Minibinder variants against a bacterial internal virion protein

The target is an internal virion protein from bacteria, with the sequence: MGVAQTVSSIQGQRQQAEMQQQAQANASVQERQRYLAEVSAMRTQQQQEMIARAQRIQEANRKAMEARATARVSAGESGVSGLSVDALMGDLTRKEAEYTFSEQRQAEMTDVNRQIQLQESGIGFNRNMLRINKPIEQPDYLGSALGGIQSGLSTYSSLK

The starting minibinder is: SRVERILRQAEQLAADFQQNLQDLAQEYEAELQAILQGPDASPDAMIDLFIDNKDALNAERRRYERRQKEIDAQL

Computed backbone of the complex, before any changes:
Amino acid sequence: MGVAQTVSSIQGQRQQAEMQQQAQANASVQERQRYLAEVSAMRTQQQQEMIARAQRIQEANRKAMEARATARVSAGESGVSGLSVDALMGDLTRKEAEYTFSEQRQAEMTDVNRQIQLQESGIGFNRNMLRINKPIEQPDYLGSALGGIQSGLSTYSSLK
Amino acid sequence: SRVERILRQAEQLAADFQQNLQDLAQEYEAELQAILQGPDASPDAMIDLFIDNKDALNAERRRYERRQKEIDAQL
């Protein structure tokens, strides 16, 4: 009686621990896949935005350079000279610099926000993994043995 | 003419810059996939890759801007 109940209890506890271990492994795989999909999406968006911004900056630089080159050629051909050409060159240079600077400031703020977002996602992943992988209760060999002894003692006492 | 040569230099610089951005994007995507599919995927590895990618793209942009200013100065 006590020995058979003790062995059955240990086998049940062991089977429950194995089922929990498999469930934790499955949940860990699912959480890893969720996190990796989230990071991959953030990464793709960041790359696209950085490349598009660089292309806008390069196009602005090209247009401003072409405008300055055209103004110099036109001034040379027409004989126009002096302060109005210099003012136009300065204005074109200033506008290009203001645009480029604005794009670079936006990039810096976006990079900071993305780094924070990535850090928050990693913190969430680590927290989820800790919650999923809580220590699994092992068979209670001593408690099962003591329970069998107490049950037998209780039965014996009630017969007296 | 001199202006035309300067503009061609700028066009070549722009083309090289666009190719370098594409190359960096491809290299970084390969590194991302290697980490995501490997045993070392972790939040720290993702943050390090993001920082390295950001630094590499910014360094390339700064290099382009310096070269562009040098070409502009020839005008």
């Amino acid at each position: 009686m006590g020995v058979a109940q003790t062995v059955s209890s240990i086998q049940g506890q062991r089977q429950q621990a194995e089922m929990q271990q498999q469930a934790q492994a499955n949940a860990s795989v699912q959480e890893r896949q969720r996190y990796l999909a989230e990071v991959s999406a953030m990464r793709t968006q960041q790359q696209q935005e950085m490349i598009a911004r660089a292309q806008r900056i390069q196009e602005a630089n090209r247009k401003a350079m072409e405008a300055r080159a055209t103004a110099r050629v036109s001034a040379g051909e027409s004989g126009v000279s002096g302060l109005s050409v210099d003012a136009l060159m300065g204005d074109l240079t200033r506008k290009e610099a203001e645009y480029t600077f604005s794009e670079q400031r936006q990039a810096e703020m976006t990079d900071v926000n993305r780094q924070i977002q990535l850090q928050e996602s990693g913190i969430g992943f680590n927290r989820n993994m800790l919650r999923i992988n809580k220590p699994i209760e092992q068979p209670d060999y001593l408690g099962s043995a003591l329970g069998g002894i107490q049950s037998g003692l209780s039965t014996y006492s009630s017969l007296k | 003419s001199r202006v035309e040569r300067i503009l061609r230099q700028a066009e070549q610089l722009a083309a090289d810059f666009q190719q370098n951005l594409q190359d960096l994007a491809q290299e970084y995507e390969a590194e991302l996939q290697a980490i995501l599919q490997g045993p070392d995927a972790s939040p720290d590895a993702m943050i390090d890759l993001f920082i390295d990618n950001k630094d590499a793209l910014n360094a390339e942009r700064r290099r382009y801007e310096r070269r562009q200013k040098e070409i502009d100065a020839q005008l």

All structures and binding effects described here are computed predictions, and it would take experiments to confirm them.

The first candidate, L32Y/F50A, is predicted to be highly damaging. In the starting binder, L32 on helix 1 rests against target R43, and F50 on helix 2 lies among target Q46, R114, Q115 and L118. After the substitutions, the binder cannot be placed reliably on the target. Losing the large aromatic ring is a plausible cause, although its effect cannot be separated from that of the new tyrosine. The starting sequence remains the working design.

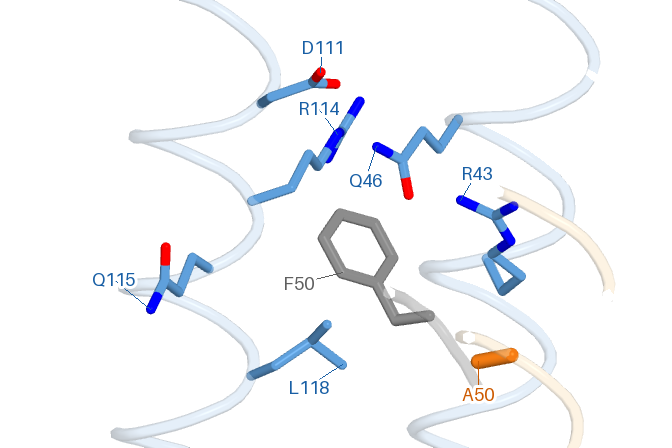
Binder F50A near target R43, Q46, D111, R114, Q115 and L118, with the old side chain in gray, the new one in orange and target residues in blue. Each close-up shows one of several predicted models, with close polar atoms joined by dashes; some don't hold up in repeat predictions, and the text doesn't count them.

With Q68Y, on helix 2, the binder is far more likely to bind, by the model. The glutamine only grazes target N61 and M65. The tyrosine lies against both of them and target E96, and it forms hydrogen bonds to target R68, E96 and the backbone of N61. Its ring probably fills space that glutamine leaves open, while its hydroxyl suits the charged surroundings. Elsewhere, binder D72 is no longer near the like charge of target E96, though binder I47 loses target L118 and binder E65 loses its hydrogen bond to target Q104. Q68Y is carried forward.

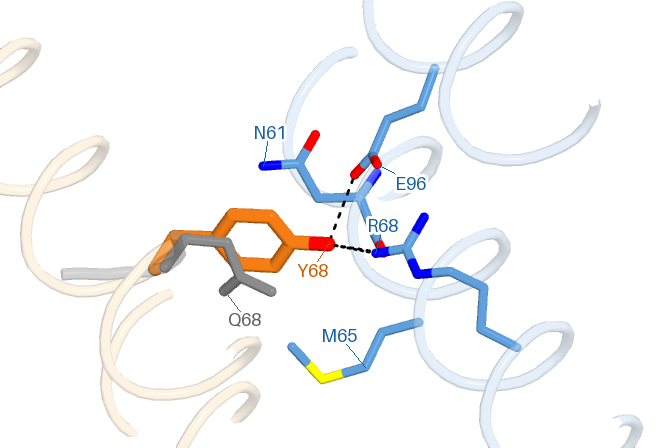
Binder Q68Y with target N61, M65, R68 and E96.

A25G, on helix 1, is predicted to be harmless but brings no gain, and it is not kept. The alanine methyl touches target Q47, whereas glycine only brushes target R43 and Q47. Binder F17 also loses contact with target Q58. The methyl appears to contribute little.

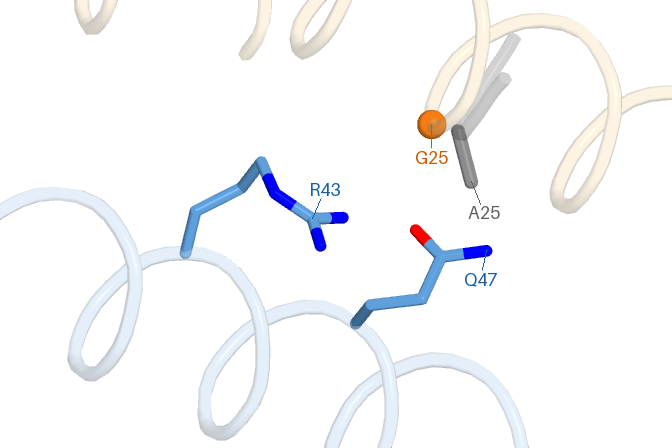
Binder A25G beside target R43 and Q47.

The helix 2 pair K54I/L57P leaves the binder about as likely to bind, by the model. Isoleucine stays against target D111 and proline against target M50, like the residues they replace. Binder I47 regains target L118 and binder N53 gains a hydrogen bond to target Q46, while binder F50 loses target D111. Proline usually strains a helix, and the contacts do not explain why it costs nothing evident here. Neither substitution is retained.

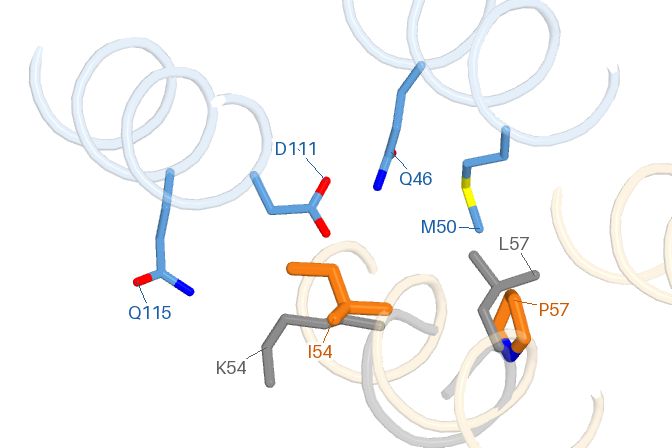
Binder K54I/L57P with target Q46, M50, D111 and Q115.

L32R/I47D is predicted to be advantageous. On helix 1, the leucine lying against target S40 and R43 becomes an arginine that hydrogen-bonds to S40. On helix 2, the isoleucine touching target Q119 becomes an aspartate that forms a salt bridge with target R43. The binder also shifts: its Q18 gains a hydrogen bond to target Q55, its Y28 bonds to the backbone of target T44, and its L21 meets target A54. Binder P43 leaves target G122 and F125, and binder A14 loses a backbone hydrogen bond to target Q58.

Polar partners may suit this serine and arginine patch better than hydrocarbon side chains do, but the gain cannot be assigned to either substitution alone. Both join Q68Y in the working design.

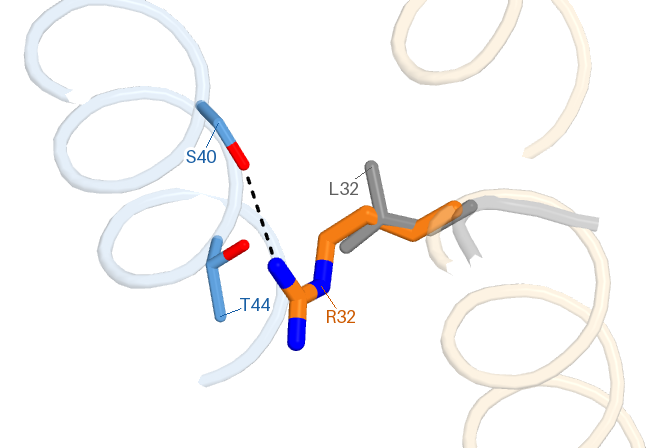
Binder L32R with target S40 and T44, the old binder superimposed on the new pose.

Y28F is predicted to be tolerated, with no advantage, so tyrosine stays. On helix 1, the tyrosine hydrogen-bonds to target T44, including its backbone, and rests on target T44 and Q47. Phenylalanine gives up the hydrogen bonds but keeps the packing and reaches target R43, while binder F50 loses target Q47. The hydroxyl seems dispensable when the ring remains.

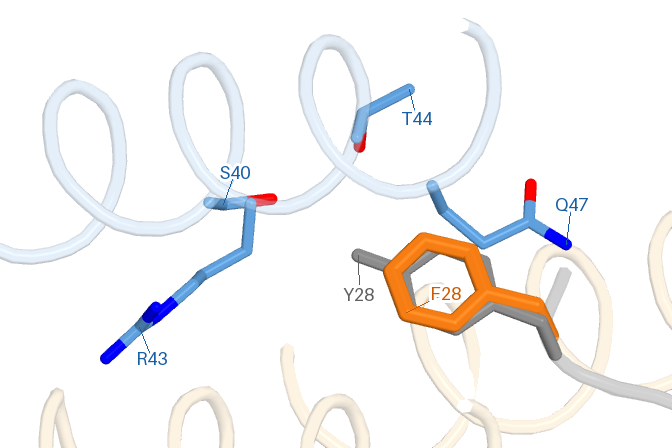
Binder Y28F among target S40, R43, T44 and Q47.

By the model, L7W/L75I is neither more nor less likely to bind than the working design. At position 7 on helix 1, tryptophan keeps target A69 and exchanges target M65 for E66. At the binder's C terminus, isoleucine keeps target R68 and A69 and adds M65, but the backbone hydrogen bond to target R72 disappears. Binder A10 and A14 lose target M65 and Q58, respectively. Gains and losses may cancel, and the pair is set aside.

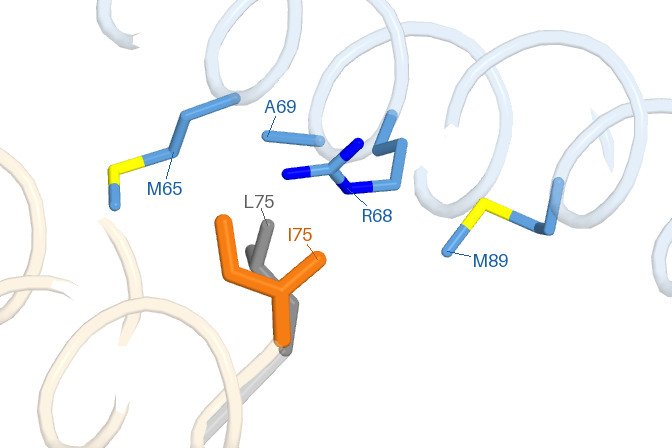
Binder L75I with target M65, R68, A69 and M89.

The candidate A25I is predicted to be neutral and is not adopted. In the working design, the alanine only skims target Q47. The larger isoleucine reaches target I51, but binder L21 loses that same residue and binder A14 loses target Q58. The new hydrophobic contact seems to replace an existing one.

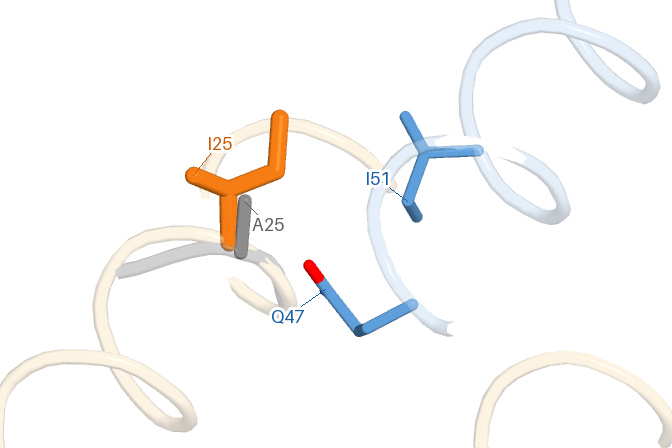
Binder A25I beside target Q47 and I51.

A14L/F50G makes the binder far less likely to bind, by the model. Binder F50 now spans target R43, Q46, Q47 and M50, and glycine in its place holds no lasting contact. The binder takes a different pose, in which position 14 on helix 1 leaves target Q58 for L88, D91, L92 and K95. Glycine may remove an anchor and loosen helix 2, and leucine may crowd the original site, but this candidate does not separate the two. It is rejected.

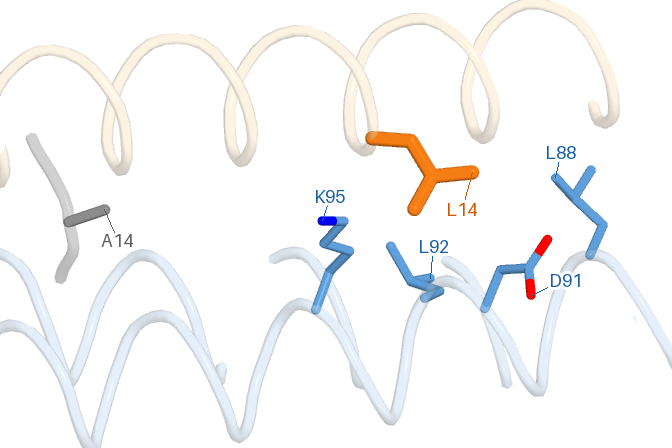
Binder A14L with target L88, D91, L92 and K95, the old binder superimposed on the new pose.

R32K/A41L is predicted to be harmless, without improving on the working design. Lysine keeps the positive charge and hydrogen-bonds to target T44 instead of S40. In the loop between the binder's helices, A41 scarcely reaches target L36, whereas leucine lies against target R32, Q33 and L36. Binder P43 loses target L36, which may offset the added packing. Neither is carried forward.

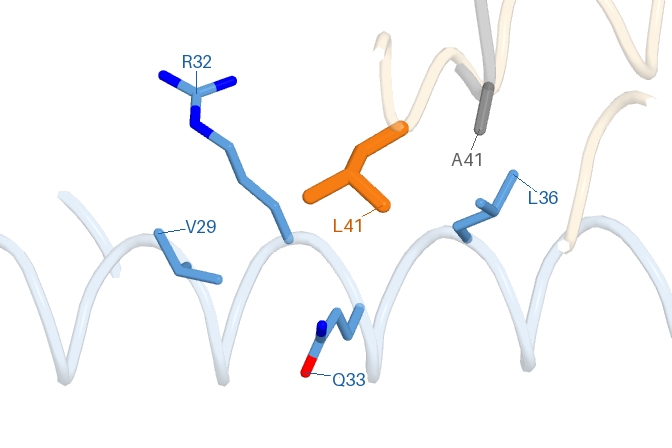
Binder A41L with target V29, R32, Q33 and L36.

In the same loop, S42D has essentially no predicted effect on binding. Serine only grazes target L36, and aspartate only grazes target R32 and L36, forming no salt bridge despite the nearby arginine. Binder A41 gains contact with target R32 and Q33, including a backbone hydrogen bond to the arginine, while binder P43 loses target V39. These loop contacts appear to matter little, and serine stays.

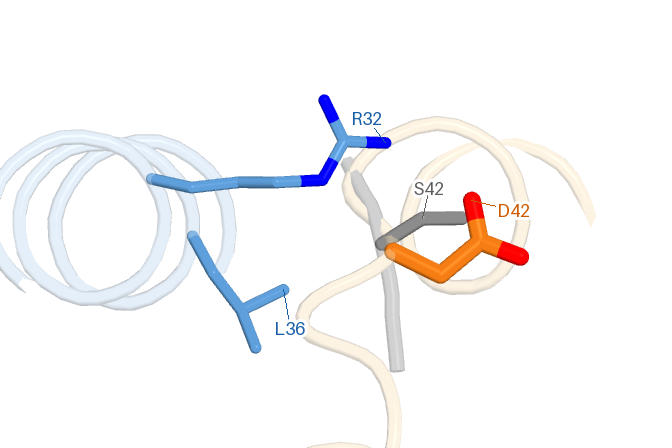
Binder S42D near target R32 and L36.

L24Y, on helix 1, is predicted to be tolerated but no better. Leucine and tyrosine alike make only glancing contact with target Q47, so the ring and hydroxyl seem to have nothing to engage. The working design is unchanged.

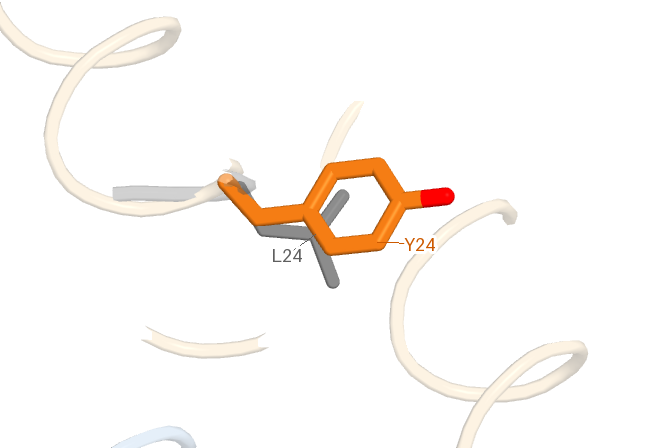
Binder L24Y, with no target residue close enough to be drawn.

On its own, F50A is predicted to be harmful. The ring's contacts with target R43, Q46, Q47 and M50 vanish, and the binder settles in a different pose with the alanine against target I123. This single substitution shows that position 50 matters in the model. A methyl group is probably too small to cover the methionine and the aliphatic stretches of the surrounding polar side chains. F50 is retained.

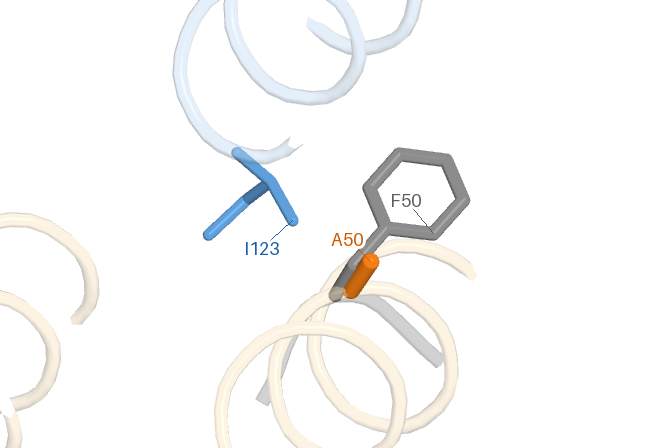
Binder F50A with target I123, the old binder superimposed on the new pose.

With A10S, on helix 1, the binder is about as likely to bind, by the model. Alanine sits against target M65, which the more polar serine hardly reaches, and binder A14 loses target Q58. These small contacts seem expendable, but serine offers nothing in return and is not kept.

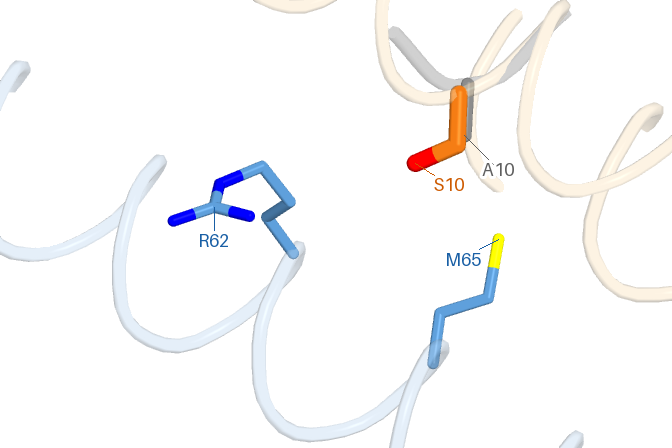
Binder A10S beside target R62 and M65.

M46Y is predicted to be neither helpful nor harmful. Near the start of helix 2, both methionine and tyrosine lie against target L36 and S40. Binder A41 gains a backbone hydrogen bond to target R32, while binder L36 parts from target L36. Either large side chain appears to cover this patch adequately, and methionine stays.

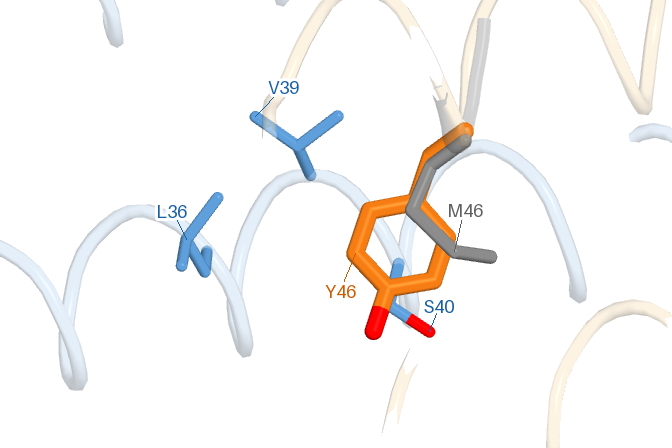
Binder M46Y with target L36, V39 and S40.

Further along helix 2, L57F is predicted to be tolerated, with no gain. Leucine touches target M50 and I51, whereas phenylalanine touches target M50 and A54, and binder F50 loses its contact with that methionine. The larger side chain seems to redistribute hydrophobic packing without adding to it, and it is left out.

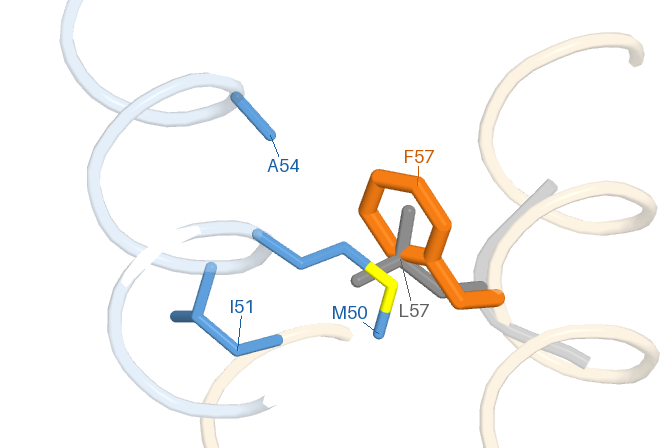
Binder L57F with target M50, I51 and A54.

F50Y leaves the modelled likelihood of binding about the same. Tyrosine covers target R43, Q46, Q47 and M50 just as phenylalanine does. Set beside the alanine result, this suggests that the bulk of the ring is what counts, and that a hydroxyl fits without contributing. The working design keeps phenylalanine.

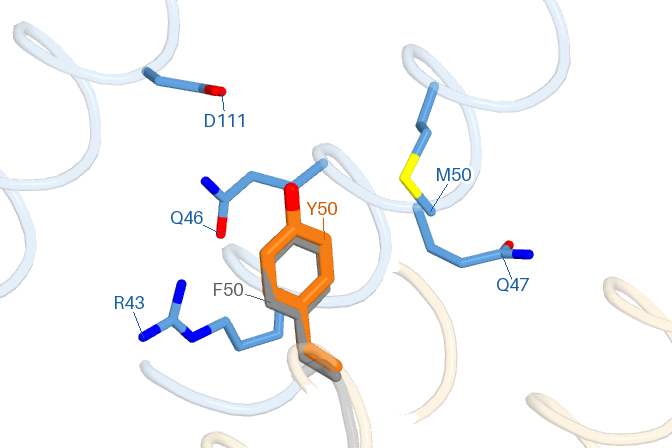
Binder F50Y among target R43, Q46, Q47, M50 and D111.

Q18A, on helix 1, is predicted to be harmless. Glutamine hydrogen-bonds to target Q55 and Q58, and alanine has no persistent contact with the target. Hydrogen bonds between flexible surface side chains compete with water, which may be why losing them changes so little. With no gain, the substitution is not adopted.

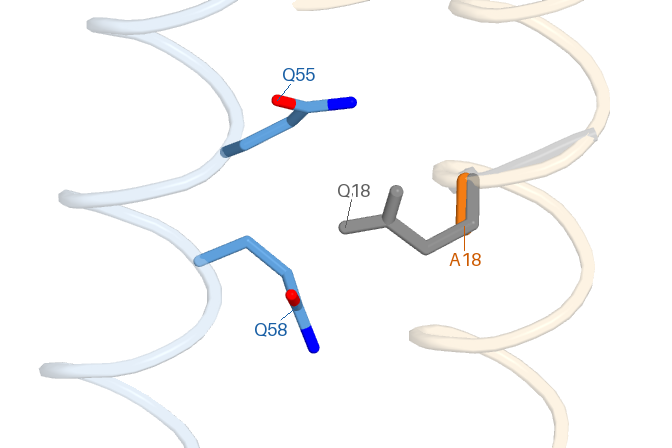
Binder Q18A beside target Q55 and Q58.

L7V/R32Q is about as likely to bind as the working design, by the model. Leucine rests on target M65 and A69, while the shorter valine only brushes A69. Glutamine at 32 hydrogen-bonds to target S40, as arginine does, and also to the S40 backbone and target T44. Binder V3 gains target A69, binder Q18 trades its hydrogen bonds for packing against target Q55, and binder Y28 loses its bond to the backbone of target T44. Position 32 appears not to need a positive charge. The pair is not kept.

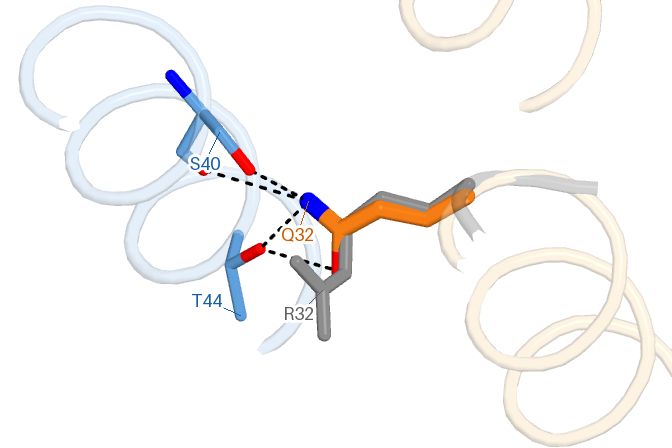
Binder R32Q with target S40 and T44.

The best design in the series is L32R/I47D/Q68Y. By the model, it is far more likely to bind than the starting minibinder, and its interface is predicted with confidence. Its sequence is: SRVERILRQAEQLAADFQQNLQDLAQEYEAERQAILQGPDASPDAMDDLFIDNKDALNAERRRYERRYKEIDAQL

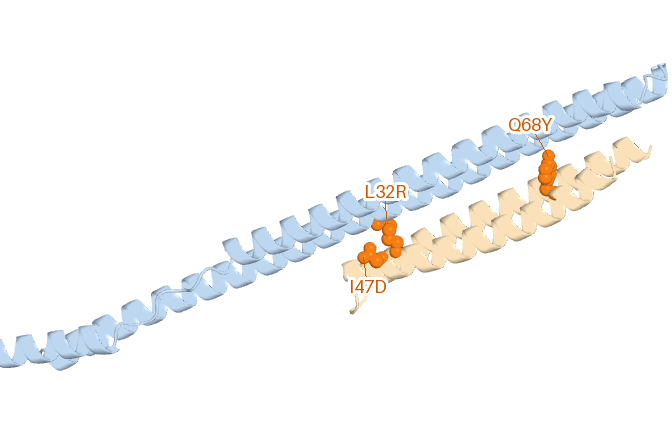
The whole final complex, with the target in pale blue, the binder in pale orange and the side chains of L32R/I47D/Q68Y as orange spheres.

The predictions favor a binder with aromatic side chains at positions 50 and 68 of helix 2. Position 50 takes phenylalanine or tyrosine to cover target R43, Q46, Q47 and M50. Position 68 favors tyrosine, which combines packing against target N61 and M65 with hydrogen bonds to target R68 and E96. Also favored, as a pair, are an aspartate at 47 facing target R43 and a hydrogen-bonding side chain at 32 near target S40 and T44, where candidates with arginine, lysine or glutamine fare alike.

Binder positions 7, 10, 18, 24, 25, 28, 46, 54, 57 and 75, along with loop positions 41 and 42, accept the substitutions tried, and extra bulk among them brings no predicted benefit. The main thing to avoid is a small residue at position 50: every candidate with alanine or glycine there is less likely to bind, by the model, and either changes pose or cannot be placed reliably.